# A helical minibinder on the face of a cupin domain

The starting design was a 70-residue minibinder that laid two helices across the β-strands of its target, an (S)-ureidoglycine aminohydrolase cupin domain-containing protein. Nobody measured binding here: every structure and every outcome is a computed prediction.

Target sequence: MPGLIRKSFDSPEETRPFEDGKGQLQLVHMEGGGVGRATFEPGWKWSEHVKPIAQTDSCQAAHKGYFVSGRMKVVMDDGEEMEYGPGDFAVIPPGHDAWTVGDEACVVIDWQGFSDYAKR

Starting binder sequence: SLKEEYQAEMNQYYLMTQSLEDEAEYVRKKGGDPKIYANLKRHSGGLAQMMQEYQEGYEALMAELEALAQ

Computed backbone of the complex, before any changes:
Amino acid sequence: MPGLIRKSFDSPEETRPFEDGKGQLQLVHMEGGGVGRATFEPGWKWSEHVKPIAQTDSCQAAHKGYFVSGRMKVVMDDGEEMEYGPGDFAVIPPGHDAWTVGDEACVVIDWQGFSDYAKR
Amino acid sequence: SLKEEYQAEMNQYYLMTQSLEDEAEYVRKKGGDPKIYANLKRHSGGLAQMMQEYQEGYEALMAELEALAQ
């Protein structure tokens, strides 16, 4: 193991807002990879609030995450879809759209897909 | 190599376990939903157990390989 490291999302190394105030991604970097905590506000949709930043037809990030709270629908480019909620672990391949379901923010911890996510 | 794959997987387990523990503490400090807190603790504990089992399996394999090399 490398030396002792402590980092916190109360003091993230980087914060990336989504369009229209629809949430943010907070990042910390550690040896062996980064960890992201995303807050997706009600009304958030990747194709509306991240696509203008990413400039791709759909989200090309591969995600390995855990849904802390809230709910989200994910639709793959081929039409496969799934709704995730609190306590769900998720693997989401590249090529999807997604949006927050309901009136509560969706909070996700992600260990794989946020390095370039919403990066201007 | 087996060692490189093991180290990468252990690092992943460690990051995931600690990420969920940190989020649980964040939720507790903010007075958040007790059910969210309970989920985070339970799932972090499950990841920690999986990490321990993976480590024990690797150590047993390495001991067998070392014995065969003698």

Helix 1 of the binder set Met16, Ser19 and Leu20 against an aromatic patch formed by the target's Tyr66, Phe89 and Trp111. Further along, binder Glu23 made a salt bridge with target Arg37, and binder Tyr26 rested on target Asp10 and Arg37. Helix 2 reached the same aromatic patch with Leu40, His43 and Leu47, and the histidine formed a hydrogen bond with target Tyr66.

Each variant was made from the best design so far and compared with it. Only the mutations of a variant that improved on it were carried forward.

## The charged patch at target Asp10 and Arg37

The first variant combined E23Y and Y26N and was predicted to be very harmful. Binder Glu23 had paired with target Arg37 and touched target Val68, while binder Tyr26 had covered target Asp10 and Arg37. The variant could not be placed reliably on the target, so its new contacts were unknown. Trading a salt-bridging carboxylate for a bulky neutral ring was a plausible cause, although the two mutations were not separated.

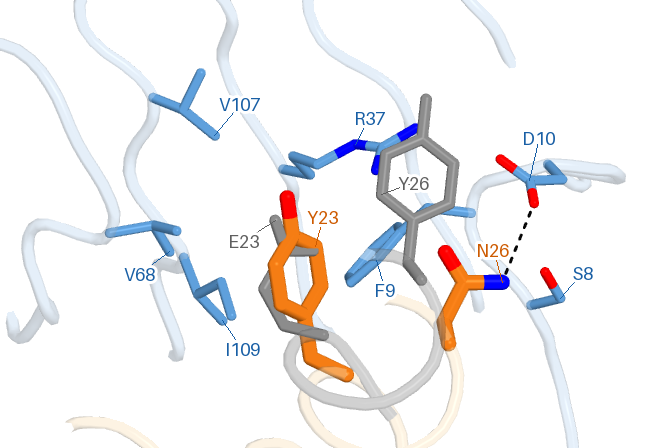
E23Y and Y26N near target Asp10, Arg37 and Val68, with old side chains in gray, new ones in orange and target residues in blue. These views use one predicted model apiece and draw its polar contacts as dashes; only those that persist from model to model count as bonds in the text.

Y26D alone was predicted to be harmless, leaving the design about level, and was not kept. The aspartate gave up the tyrosine's packing and put a negative charge near target Asp10. Elsewhere, binder Glu23 gained contact with target Ile109, and binder Ile36 left target Ser69. The ring at position 26 thus seemed dispensable, which pointed toward E23Y as the likelier problem in the previous variant.

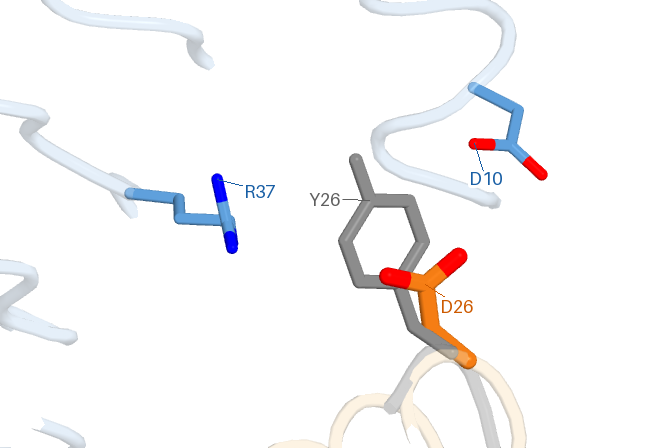
Y26D beside target Asp10 and Arg37.

## Helix 1 over target Trp111

Together, M16A and E21L were predicted to be harmful. Binder Met16 had spanned target Phe89 and Trp111, whereas the short alanine reached only the tryptophan. Binder Ser19 and Leu20 also lost their hold on that tryptophan, including the serine's hydrogen bond, although binder Asn11 picked up target Gly32. Position 21 had no lasting contact as either glutamate or leucine, so thinner packing at position 16 was the more likely explanation.

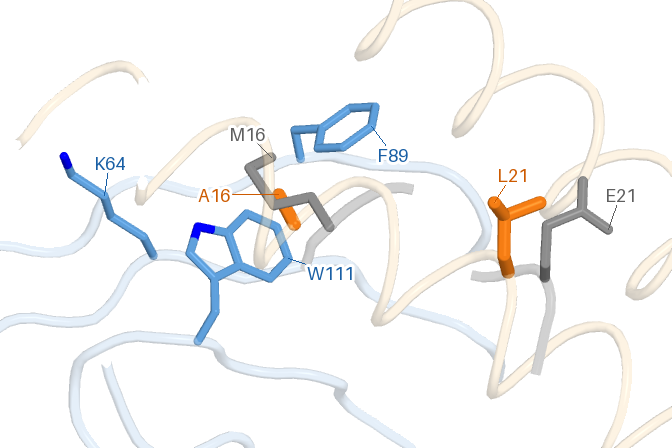
M16A and E21L, shown with target Lys64, Phe89 and Trp111.

The pair Q12K and L15N was predicted to do severe harm. Binder Gln12 had only grazed target Lys64 and Trp111, and binder Leu15 had leaned on target Met30. Afterward, no dependable binding arrangement emerged. The new lysine may have been repelled by target Lys64, and the polar asparagine may have been a poor substitute for leucine beside a methionine.

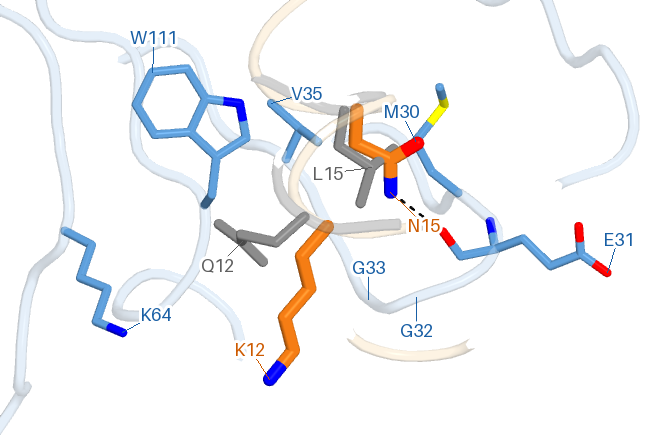
Q12K and L15N among target Met30, Val35, Lys64 and Trp111.

## The rim and the surface around target Tyr66 and Val68

K29R with N39R was predicted to be helpful, and this variant became the best design so far. Binder Lys29 had made no persistent contact, but Arg29 formed a salt bridge with target Asp10. On helix 2, Asn39 had merely brushed the surface, whereas Arg39 lay against target Pro86 and Gly87 and hydrogen-bonded to the backbone of target Val68.

Arginine's long reach and several hydrogen bond donors could have suited both sites, so neither mutation could claim the gain alone. It came despite lost contacts between binder Leu15 and target Met30, and between binder Ile36 and target Ser69.

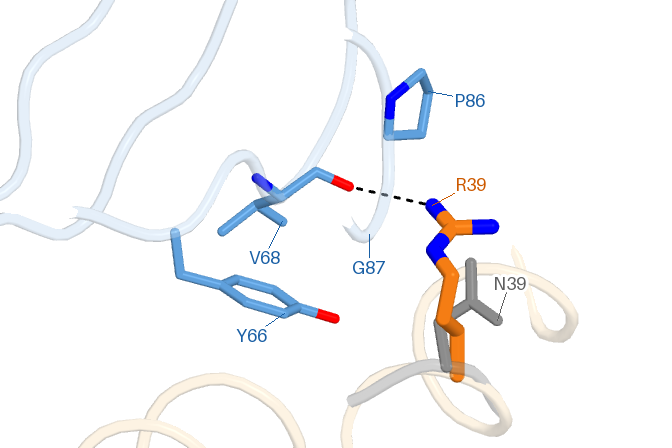
N39R next to target Tyr66, Val68, Pro86 and Gly87.

Next came L20V and R39V, a combination predicted to be very harmful. Binder Leu20 had nestled among target Tyr66, Phe89 and Trp111, and binder Arg39 had supplied the new backbone hydrogen bond. With valines at both positions, the binder's placement became uncertain. Valine is shorter than either residue, has no side-chain donor and is less comfortable in a helix, and any of these could have mattered.

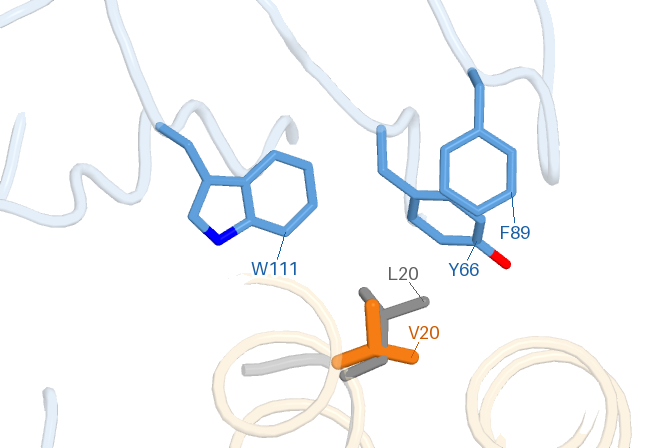
L20V, overlaid on the earlier design's pose, with target Tyr66, Phe89 and Trp111.

Introducing two lysines, R39K and H43K, was also predicted to be strongly harmful. Besides Arg39, this removed binder His43, which had hydrogen-bonded to target Tyr66 and fitted against target Gly87 and Phe89. No trustworthy complex was obtained. Lysine kept the positive charge at position 39, but it probably could not reproduce the flat shape and bonding geometry of arginine, histidine or both.

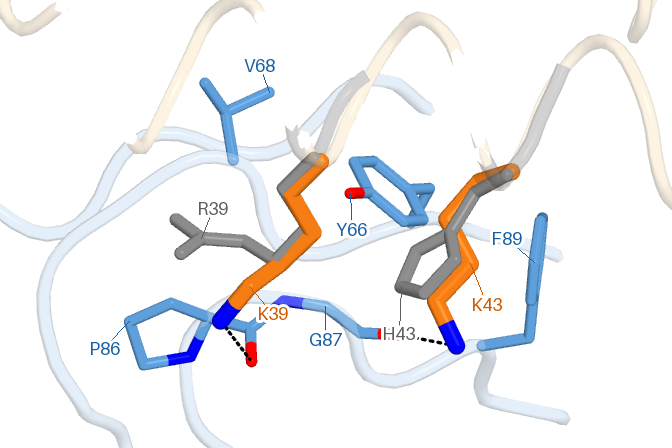
R39K and H43K with target Tyr66, Val68, Pro86, Gly87 and Phe89.

For E23Q with R39K, the prediction was again very harmful. The mutations affected both the salt bridge from binder Glu23 to target Arg37 and the bond from binder Arg39 to the backbone of target Val68, and the variant had no well-defined position on the target. Although both swaps look conservative, glutamine lacks glutamate's charge and lysine lacks arginine's broad guanidinium group. Either loss might have been enough.

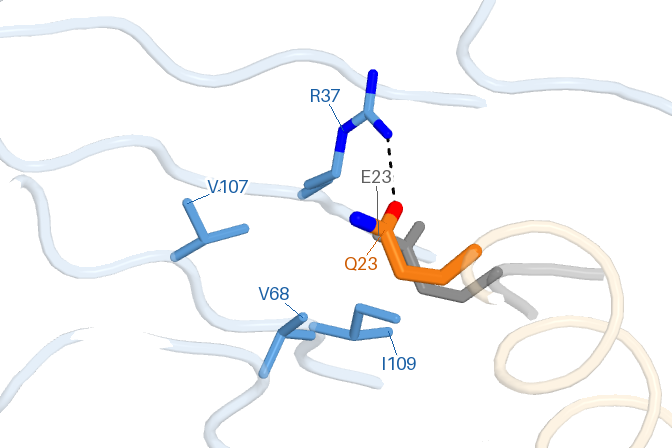
E23Q near target Arg37, Val68, Val107 and Ile109.

Pairing E23Q with L47D instead was predicted to be highly harmful too. Binder Glu23 again lost the charge that had matched target Arg37, and binder Leu47, which had rested on target Phe89, became a carboxylate poorly suited to an aromatic face. The resulting complex was too uncertain to read contacts from. Each variant that replaced Glu23 had fared badly, suggesting that its salt bridge mattered, but each had also carried another mutation.

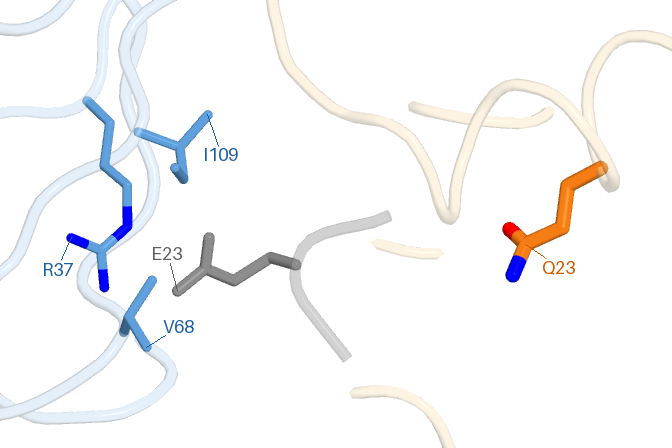
E23Q, superimposed on the earlier design's pose, with target Arg37, Val68 and Ile109.

## Either side of the aromatic patch

Q12F and T17I were predicted to be helpful, and both joined the two arginines in the best design so far. Where binder Gln12 had only skimmed target Trp111, Phe12 packed against both that ring and target Lys64. A phenyl ring can complement an indole as well as the hydrocarbon stem of a lysine. Binder Leu15 also regained target Met30, while binder His43 slipped off target Phe89.

Position 17 made no stable contact before or after. Phe12 was therefore the more obvious contributor, though an effect of Ile17 within the binder could not be excluded.

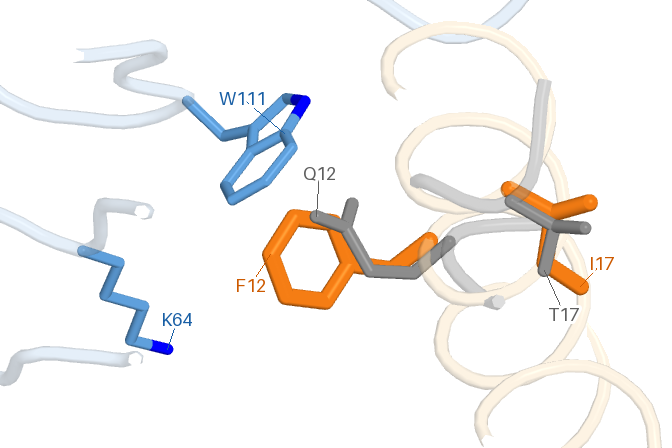
Q12F and T17I, shown with target Lys64 and Trp111.

A variant carrying F12M and H43L was predicted to be very harmful. It gave up the ring that had met target Lys64 and Trp111, along with the histidine that had bonded to target Tyr66, and it found no convincing fit. Both replacements were hydrophobic, so greasiness alone apparently could not stand in for ring shape or hydrogen bonding at one or both sites.

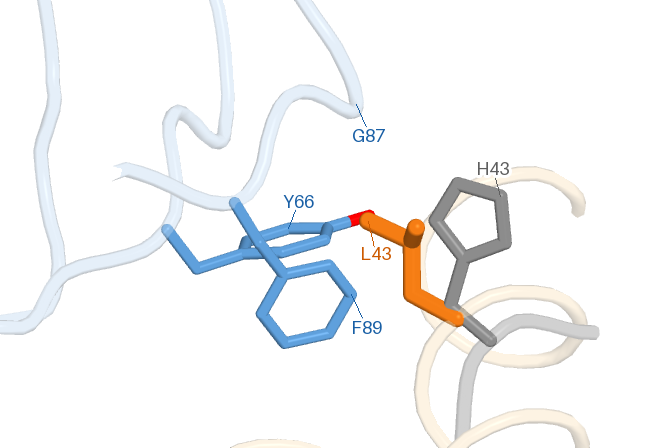
H43L, placed in the earlier design's pose, with target Tyr66, Gly87 and Phe89.

On its own, R39Y was predicted to be severely harmful. The tyrosine still touched target Pro86, but the hydrogen bond to the backbone of target Val68 disappeared, as did a salt bridge from binder Lys30 to target Asp10. New packing by binder Glu23 on target Ile109, and by binder Ile36 on target Val68 and Ser69, did not compensate. This single mutation suggested that Arg39 was useful for its polar interaction more than for its bulk.

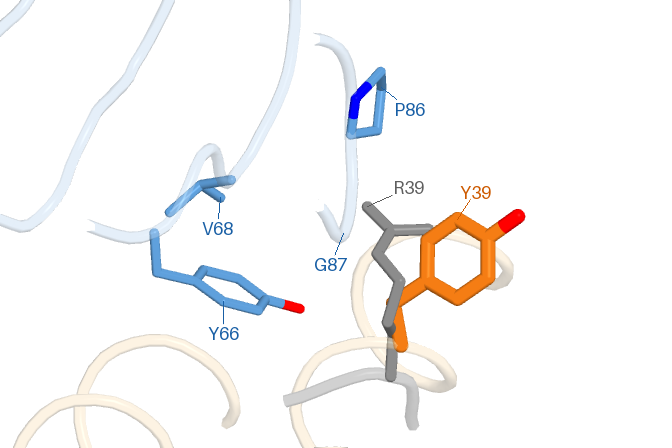
R39Y beside target Tyr66, Val68, Pro86 and Gly87.

## The loops bordering the site

The single mutation D22T was predicted to be helpful and was carried forward. Binder Asp22 had made only glancing contact with target Lys7, whereas Thr22 settled against target Phe9 and Met30. A neutral side chain with a methyl group presumably suited these nonpolar neighbors better than a carboxylate did.

Contacts shifted earlier in helix 1 as well. Binder Asn11 hydrogen-bonded to the backbone of target Gly32, and binder Tyr14 to target Glu31, while binder Leu15 left target Met30. Part of the benefit may have come from this closer fit to the loop.

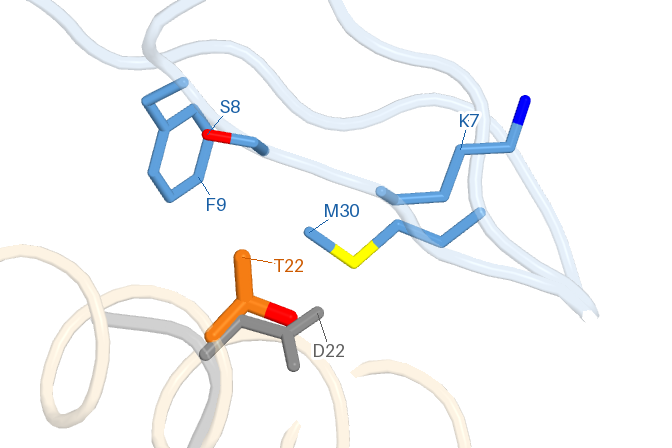
D22T among target Lys7, Ser8, Phe9 and Met30.

Combining F12I with R29T was predicted to be very harmful. Unlike the phenylalanine, binder Ile12 did not stay in touch with target Lys64 or Trp111. Binder Arg29, though close to the positive target Arg6, had hydrogen-bonded to target Ser8 and paired with target Asp10, which the threonine scarcely reached. The hydrogen bonds from binder Tyr14 to target Glu31 and from binder Ser19 to target Trp111 vanished too. Helix 1 seemed to have loosened at both ends of its contact surface, with no way to apportion the blame.

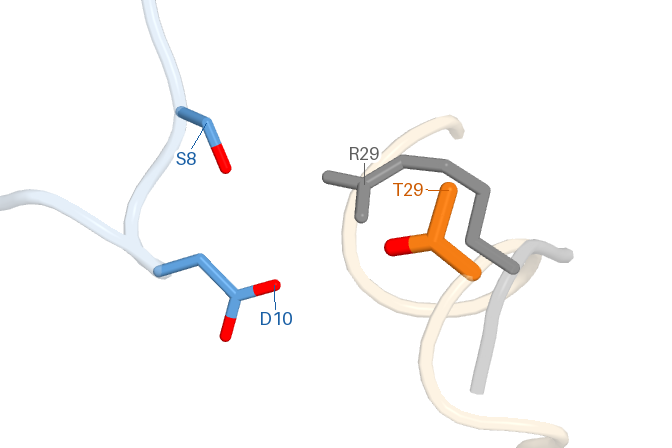
R29T near target Ser8 and Asp10.

L15P was predicted to be strongly harmful. Binder Leu15 had by then been lying across target Gly32, Gly33, Val35 and Trp111, and proline retained only the tryptophan. Binder Asn11 lost target Gly32 and binder Phe12 lost target Lys64, despite gains such as binder Met16 and Leu20 meeting target Phe89. Proline lacks the backbone NH that a helix uses for hydrogen bonding, so it may have distorted helix 1 as well as covering less surface.

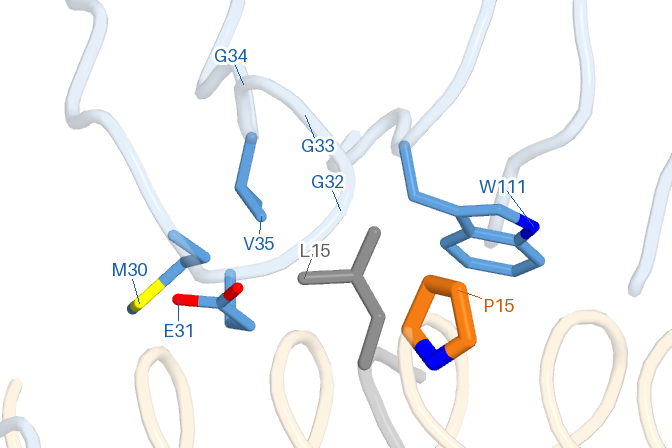
L15P with target Met30 through Val35 and Trp111.

T22D and R39N, which restored two starting residues, were predicted to be very harmful. Binder Asp22 exchanged the packing on target Phe9 and Met30 for a faint touch on target Lys7, and binder Asn39 no longer bonded to the backbone of target Val68. The hydrogen bonds of binder Asn11 and Tyr14, which had arrived with Thr22, were lost again. Given the earlier single mutations at these two positions, both reversions probably contributed.

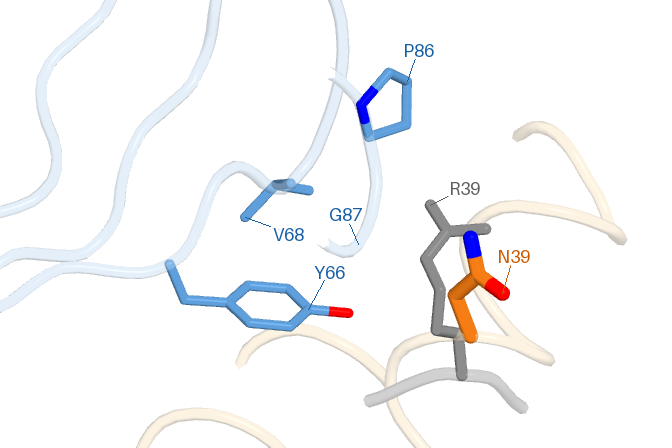
R39N next to target Tyr66, Val68, Pro86 and Gly87.

## What this surface asks of a binder

The best design overall was the one produced by D22T, carrying Q12F, T17I, D22T, K29R and N39R. It was predicted to be far better than the starting design, and its interface was modelled with confidence.

Final binder sequence: SLKEEYQAEMNFYYLMIQSLETEAEYVRRKGGDPKIYARLKRHSGGLAQMMQEYQEGYEALMAELEALAQ

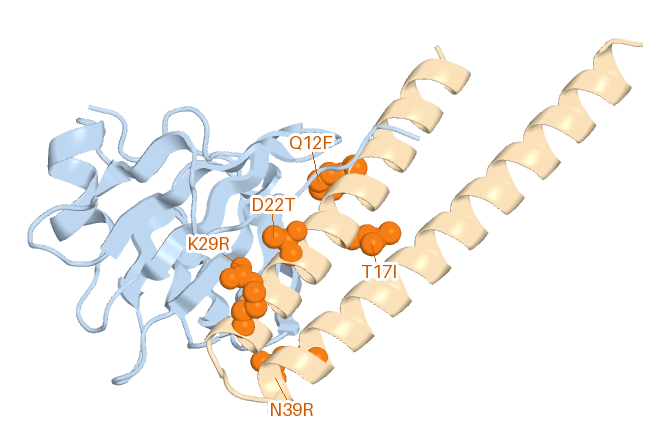
The whole final complex, with the target in pale blue, the binder in pale orange and the side chains that differ from the start as orange spheres.

At the center, the predictions favored generous hydrophobic cover for target Tyr66, Phe89 and Trp111. The binder supplied it with an aromatic ring at position 12, methionine at 16 and leucines at 15, 20, 40 and 47. Within that patch, binder Ser19 and His43 added hydrogen bonds to target Trp111 and Tyr66, respectively.

Around the edge, they favored a small neutral threonine at binder position 22, facing target Phe9 and Met30, and an arginine at 39, reaching the backbone of target Val68. Single mutations supported both choices. An acid at binder position 23 opposite target Arg37 and an arginine at 29 opposite target Asp10 also appeared favorable, although that evidence, like most of that for the center, came from paired mutations. Binder position 26 tolerated losing its ring.

The predictions argued against proline at binder position 15, aspartate at 22 and replacing Arg39. Less directly, they also warned against shortening or charging the binder's central hydrophobic side chains, neutralizing its Glu23 or giving up its His43.